Biochemist: The target is dTTP/UTP pyrophosphatase, with this sequence: MEAQVFLASGSPRRKELLTQLGYQFDVLSVDVEEIHQEHETPLMYVERLSKDKAQAGVKAIEKTKNKYTPVLGSDTIVVIDGVILEKPKDFKDAKRMLLALSGRQHQVMTAVTIATPEKIRTKTVITQVWFKTLSEQEIEQYWESGEPCDKAGSYGIQGSGGRFVSRIDGSYHAVMGLPLMETDQLLHQFL

The starting design is an 87-residue minibinder: QSEEERELLAGMSPQLQRLFRLARKMFRDPEGAINILRRYAERNNLSEEEREDIRRMIRYFREHGSEGTGELDEEDEEVMRRFFRRF

The two are predicted to dock like this:
Amino acid sequence: MEAQVFLASGSPRRKELLTQLGYQFDVLSVDVEEIHQEHETPLMYVERLSKDKAQAGVKAIEKTKNKYTPVLGSDTIVVIDGVILEKPKDFKDAKRMLLALSGRQHQVMTAVTIATPEKIRTKTVITQVWFKTLSEQEIEQYWESGEPCDKAGSYGIQGSGGRFVSRIDGSYHAVMGLPLMETDQLLHQFL
Amino acid sequence: QSEEERELLAGMSPQLQRLFRLARKMFRDPEGAINILRRYAERNNLSEEEREDIRRMIRYFREHGSEGTGELDEEDEEVMRRFFRRF
């Protein structure tokens, strides 16, 4: 069975979500610098990263028989007060982020790009997310689970961090890492 | 570094040794360290030897715990970023 799309992401969540859509896919490892540039808005940043990952994947297969198979790249960021919250560097950093999110609304932005050598399309989904007020004890216990260490904003909605979320307005699956409806629509343009 | 830790890490790749030391530093409770090791194994295409090394690390944490503070230095932060950048 031949892959219909290459996934340029190591994220277990994106693998799971793309599997739910029913596509046959293989994973590509890509190495993209995730450095925010001073002139970029959060939206510009997340869209550029999704494009960079998809295009790195296109380059990775350009000398193979699969060079025209679409490549899916994606990126997800957490934004509050116009500030991008990255993955935490350590517990102190995770605590800082979770306190900043506590009792407030923030945005999660997920961009999905599908590319071939001849065609590129990007879609970005912005979801509003509300946190309950968090105690420092809850934050410490959450850190000790290990869950926040590889998550933008130091939380994952699909895991035990979901207990912090009181409301969303947008796409739950986009917050997890891949918007299902929008990804399916994009893939139909290539397949 | 105890004699048991040295015996555990002997023969493991430098990459897995760094992962072990990072996991030990990150958490007071071994559950966090164990979960990080499991996530690493899920995200990477490990050989059977590497999977066995991960299992031995998990057993070690269950028996001896971890005693980290969650505070990492700059070198540790770079190692953490390297292991989890593919998210």

What does the site look like?

Structural biologist: It mixes helices and loops and is rich in charge. The target presents Ser9 through Arg14, Asp31, Glu34 and Lys53, a stretch from Lys87 to Lys92, and a region from Glu140 to Lys151 that includes Trp143, Cys149 and Asp150. All the structures and binding outcomes here are predictions, with no measured affinities behind them. The starting design, our first template, cannot be placed reliably on the target.

Biochemist: What does Gly32→Leu do in the binder's third helix?

Structural biologist: Without a reliable pose, the glycine has no assignable contacts. Predicted binding is reduced. The mutant's placement is also uncertain, so the cause is unclear.

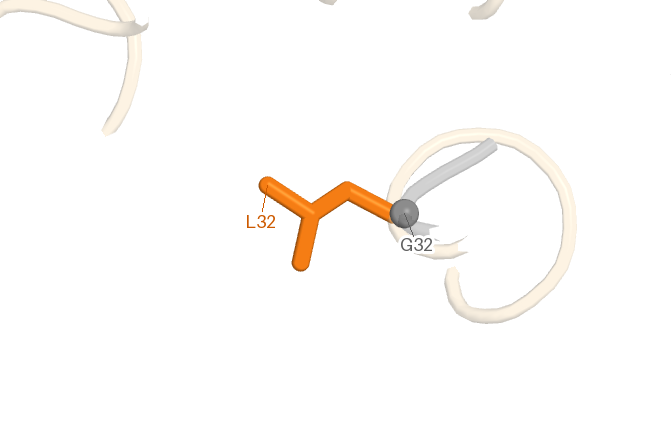
Gly32→Leu, with the old binder overlaid on the new pose and no target residue near enough to draw; close-ups show old side chains in gray, new ones in orange and target residues in blue. Only one of the repeated predictions is pictured each time, with dashes for its possible hydrogen bonds; the discussion ignores those that don't recur across predictions.

Biochemist: And Phe27→Lys, in a loop?

Structural biologist: The phenylalanine's partners are likewise unknown. Trading its ring for a flexible positive charge is predicted to impair binding, and no dependable pose emerges to explain why.

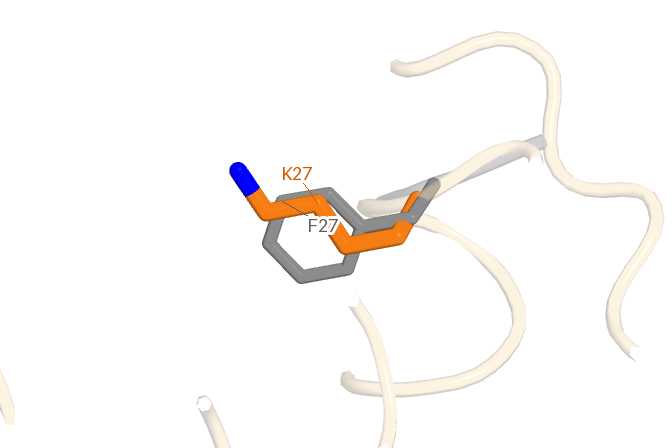
Phe27→Lys, with the old binder overlaid on the new pose and no target residue within range.

Biochemist: What about Met26→Ile next door?

Structural biologist: Met26, in the second helix, has no established contacts yet. The mutant underperforms in silico and remains poorly placed. Branching near the backbone may suit this position less than methionine's flexible chain.

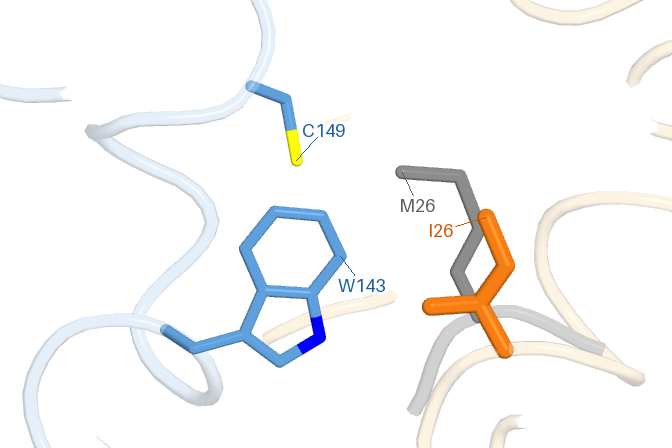
Met26→Ile, with target Trp143 and Cys149.

Biochemist: How does Phe87→Leu fare at the C-terminus?

Structural biologist: Here too the original contacts are undefined. Predicted binding is improved, and a credible pose appears. Leu87 packs against target Gly10 and Ser11, while its backbone hydrogen-bonds to target Ser9, Arg14 and Lys53. Perhaps the bulky ring kept the terminus from reaching these polar groups. This mutant becomes the template.

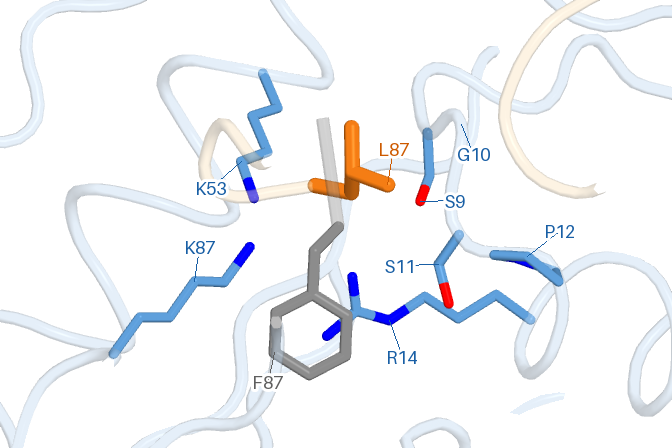
Phe87→Leu, with target Ser9 through Pro12, Arg14, Lys53 and Lys87.

Biochemist: What happens with Arg85→Phe in the same tail?

Structural biologist: Arg85 hydrogen-bonds to the backbone of target Val30, and its own backbone bonds to target Lys87. The mutation is predicted to weaken binding, and the pose becomes uncertain. A phenyl ring cannot replace arginine's hydrogen-bond donors, which may be why.

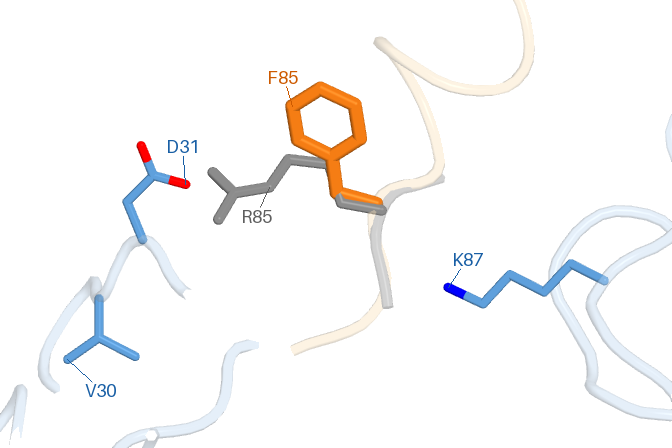
Arg85→Phe, with target Val30, Asp31 and Lys87.

Biochemist: And Glu42→Ile?

Structural biologist: This third-helix glutamate rests against target Pro12. Isoleucine is predicted to be deleterious, leaving no trustworthy pose. A nonpolar group might seem a good partner for proline, but the contacts don't account for the result.

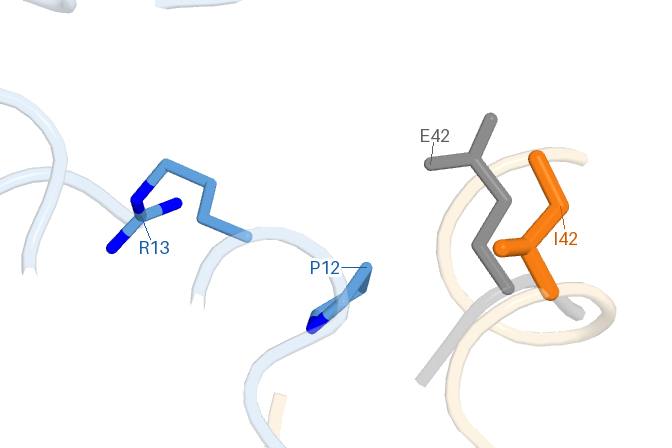
Glu42→Ile, with target Pro12 and Arg13.

Biochemist: What does Met26→Gly do on this template?

Structural biologist: Met26 now lies against target Trp143 and Cys149, with a backbone hydrogen bond to the tryptophan. Predicted binding is sharply reduced, and the binder loses its defined placement. Glycine removes the nonpolar packing and may loosen the helix. Together with the isoleucine result, this suggests that both reach and shape matter.

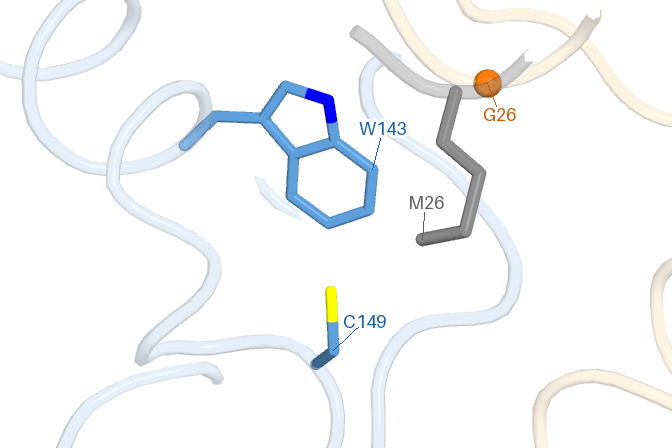
Met26→Gly, with target Trp143 and Cys149.

Biochemist: How about Arg39→Asn in the third helix?

Structural biologist: Arg39 touches target Glu147 but sits near the positive charges of target Arg13 and Lys151. Predicted binding is essentially unchanged. Asparagine hydrogen-bonds to target Asp150 and avoids the repulsion, perhaps offsetting the lost packing. The template keeps arginine.

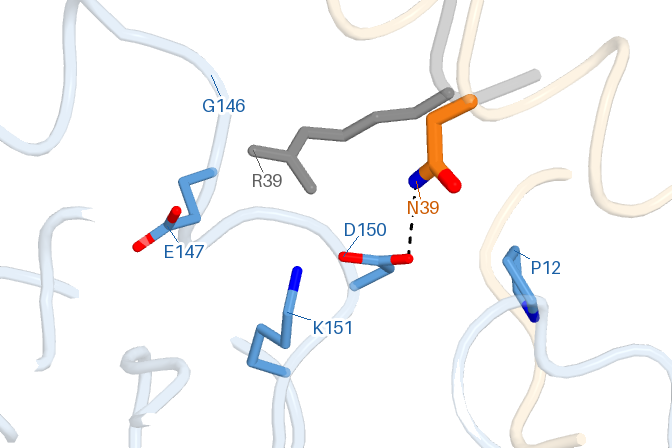
Arg39→Asn, with target Pro12, Gly146, Glu147, Asp150 and Lys151.

Biochemist: What about Met80→Lys in the fifth helix?

Structural biologist: Met80 packs against target Cys149. The mutation is predicted to strengthen binding greatly and is carried forward. Lysine retains that packing and adds hydrogen bonds to the backbones of target Pro88 and Cys149. Its hydrocarbon stem probably stands in for methionine while its amino tip satisfies carbonyl oxygens. Elsewhere, the backbone of binder Leu72 gains a bond to target Asp90, although binder Arg85 and Arg86 lose contacts and binder Asp29 approaches the like-charged target Glu144.

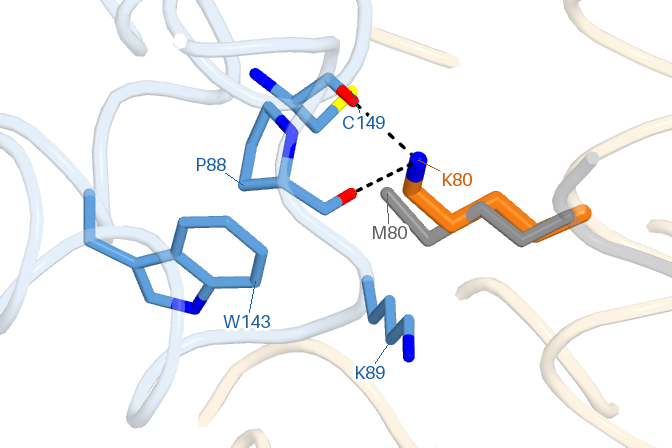
Met80→Lys, with target Pro88, Lys89, Trp143 and Cys149.

Biochemist: And Leu72→Asp?

Structural biologist: Besides that backbone bond, this loop leucine packs against target Asp90. The mutant underperforms badly in silico and has no reliable pose. Placing one carboxylate beside another plausibly causes repulsion, on top of losing leucine's fit.

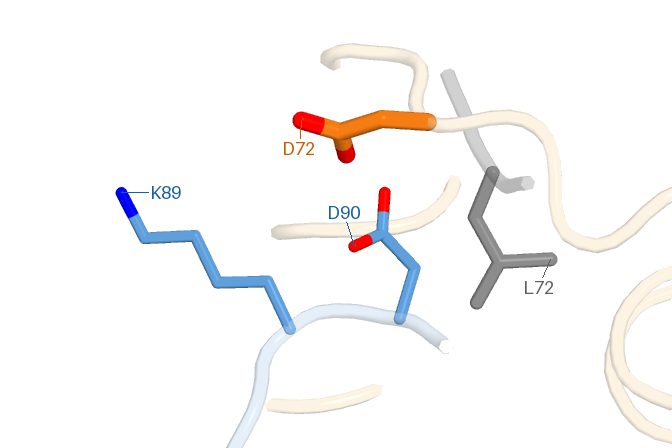
Leu72→Asp, with target Lys89 and Asp90.

Biochemist: What about Leu72→Phe instead?

Structural biologist: It replaces the same leucine against target Asp90, and predicted binding is again greatly reduced. Yet phenylalanine keeps both the packing and the backbone bond, while binder Leu87 slips off target Gly10. The local contacts don't explain so large a loss, but charge cannot be the whole story here. Leucine's size and shape may matter.

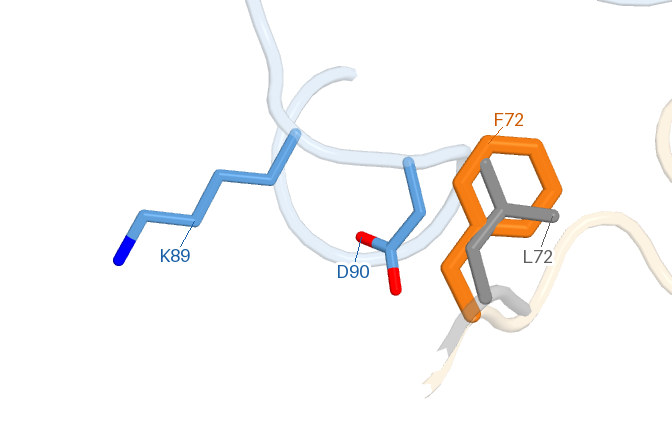
Leu72→Phe, with target Lys89 and Asp90.

Biochemist: What does Ile36→Leu change?

Structural biologist: Ile36, in the third helix, only grazes target Gly146 and Cys149. Its isomer is predicted to impair binding. Leucine brushes just the cysteine, and binder Arg39 loses the salt bridge it now makes with target Asp150, though the tail gains contacts. A shift in helix packing is possible, but the cause is uncertain.

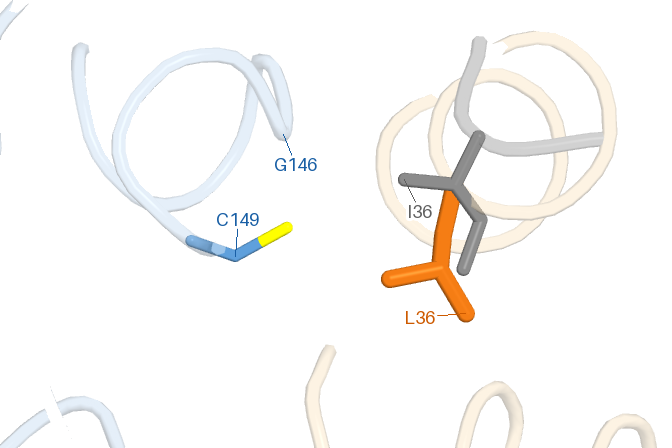
Ile36→Leu, with target Gly146 and Cys149.

Biochemist: And Arg43→Phe, farther along that helix?

Structural biologist: Arg43 forms a salt bridge with target Asp150. The substitution is predicted to be deleterious. The ring settles against target Pro12, and binder Arg85 gains a salt bridge to target Asp31, but binder Leu87 loses its packing on target Gly10. The new contacts apparently fail to repay the lost charge pair.

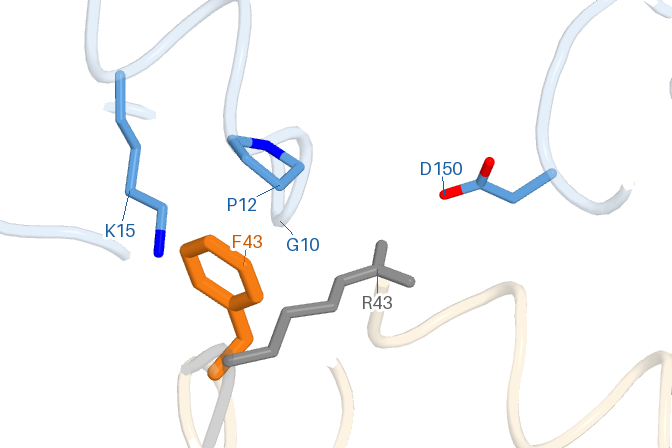
Arg43→Phe, with target Gly10, Pro12, Lys15 and Asp150.

Biochemist: How does Glu77→Gln fare?

Structural biologist: Glu77, in the fifth helix, lies against target Lys89 with its negative charge close to target Asp90. The mutant outperforms the template in silico and replaces it. Glutamine preserves the packing without the charge, so relief of repulsion is the likely reason. Binder Lys80 also gains packing on target Lys89, and binder Arg85 pairs with target Asp31, but both happen with Arg43→Phe too, so they hardly guarantee a gain.

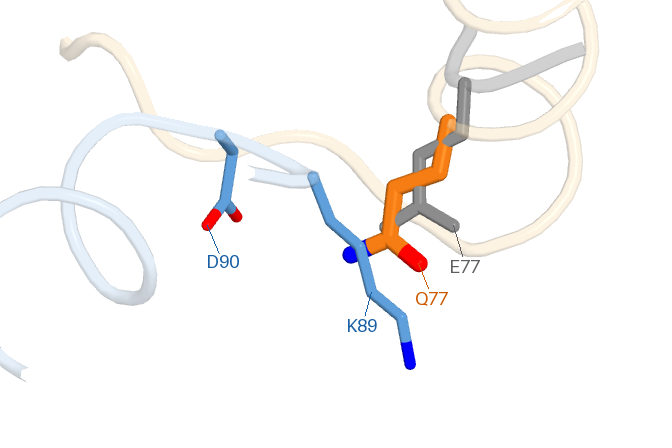
Glu77→Gln, with target Lys89 and Asp90.

Biochemist: What about Arg39→Leu?

Structural biologist: In this template, Arg39 hydrogen-bonds to the backbone of target Gly146 and pairs with target Asp150, near the like-charged target Lys151. The change is predicted to be neutral and is not kept. Leucine simply packs against the aspartate, while binder Gln77 gains a hydrogen bond to target Asp90. As with asparagine, shedding repulsion may balance the lost contacts.

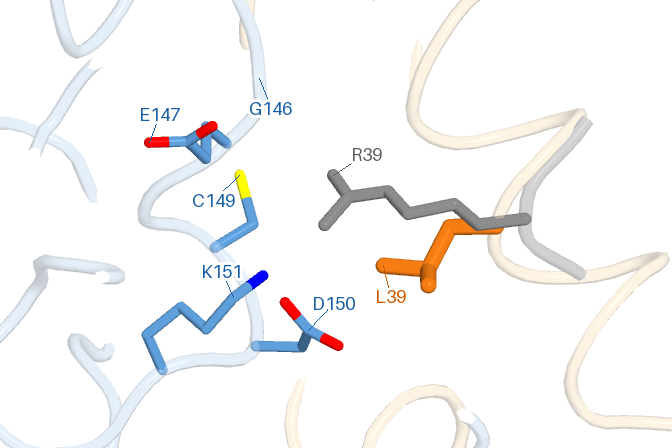
Arg39→Leu, with target Gly146, Glu147 and Cys149 through Lys151.

Biochemist: And Lys80→Ile?

Structural biologist: Lys80 bonds to the backbones of target Pro88 and Cys149 and packs against target Lys89 and Cys149. Isoleucine is predicted to weaken binding severely, and the pose is no longer dependable. Like methionine, it lacks an amino tip, supporting the idea that this position needs a long hydrogen-bond donor.

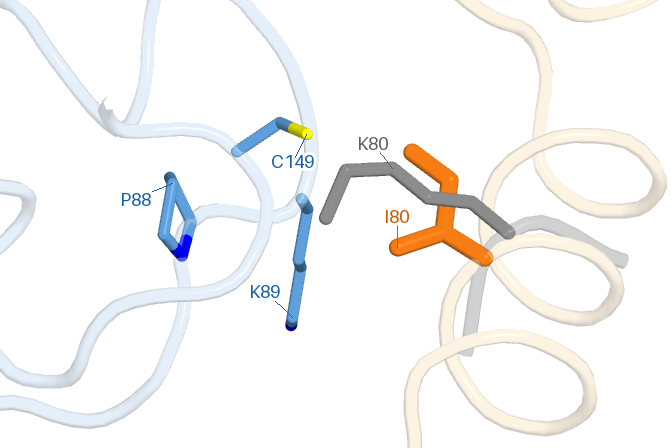
Lys80→Ile, with target Pro88, Lys89 and Cys149.

Biochemist: What happens with Leu87→Gly?

Structural biologist: By now Leu87 only skims target Ser9, Gly10, Ser11, Arg14 and Lys53. Predicted binding stays about the same, so leucine remains. Glycine's backbone hydrogen-bonds to target Ser9 and Arg14, and binder Arg86 gains a salt bridge to target Glu86. The earlier gain may therefore owe more to removing phenylalanine than to adding leucine.

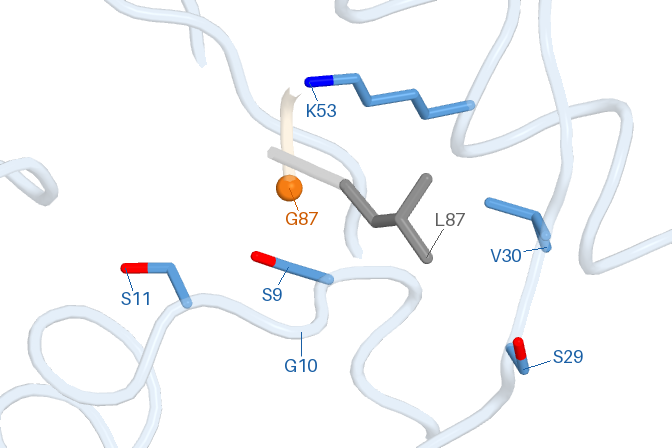
Leu87→Gly, with target Ser9, Gly10, Ser11, Ser29, Val30 and Lys53.

Biochemist: And Glu71→Met?

Structural biologist: This loop glutamate makes only glancing contact with target Asp90. The mutation is predicted to be neutral, and the template stays. Methionine rests against target Lys92, probably too peripheral a contact to matter much.

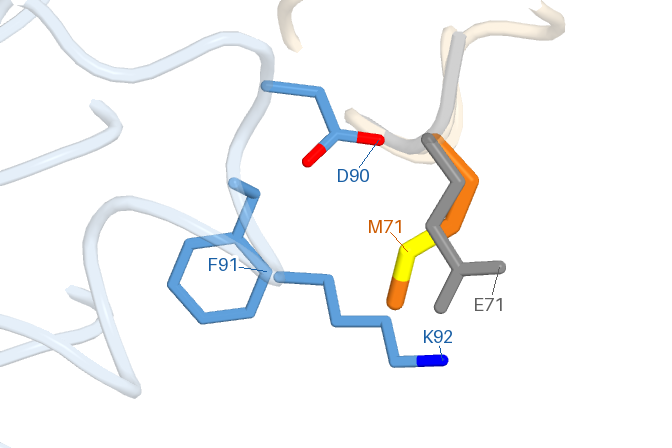
Glu71→Met, with target Asp90, Phe91 and Lys92.

Biochemist: Which design comes out best overall?

Structural biologist: The one carrying Glu77→Gln/Met80→Lys/Phe87→Leu. It has a confidently modelled interface and far outperforms the starting design in silico. Its sequence is: QSEEERELLAGMSPQLQRLFRLARKMFRDPEGAINILRRYAERNNLSEEEREDIRRMIRYFREHGSEGTGELDEEDQEVKRRFFRRL

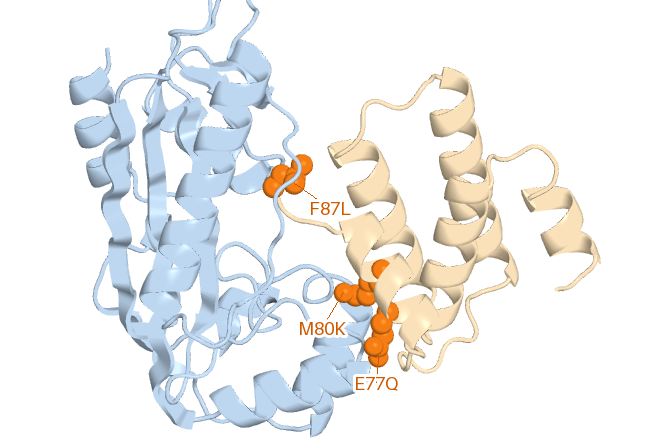
The final complex, with the target in pale blue, the binder in pale orange and the side chains that differ from the start as orange spheres.

Biochemist: So what does this target want from a binder?

Structural biologist: The predictions favor close-fitting side chains combined with hydrogen bonds involving the backbone. Binder position 80 prefers lysine, which reaches the carbonyls of target Pro88 and Cys149. Beside target Asp90, the binder does best with leucine at 72 and uncharged glutamine at 77.

Binder Met26 and Phe27 cover target Trp143, while binder Gly32 makes a backbone-to-backbone bond with target Glu144, which may explain in hindsight why leucine is disfavored there. The binder's arginines at 43 and 85 pair with target Asp150 and Asp31, and both are worth keeping, as are binder Ile36 and Glu42.

The predictions argue against a negative charge at binder position 72 or 77, against phenylalanine at 43, 72, 85 or 87, and against shortening or branching the side chains at 26 and 80. Binder positions 39 and 71 tolerate the alternatives tried, and 87 accepts leucine or glycine, so these offer the most apparent freedom.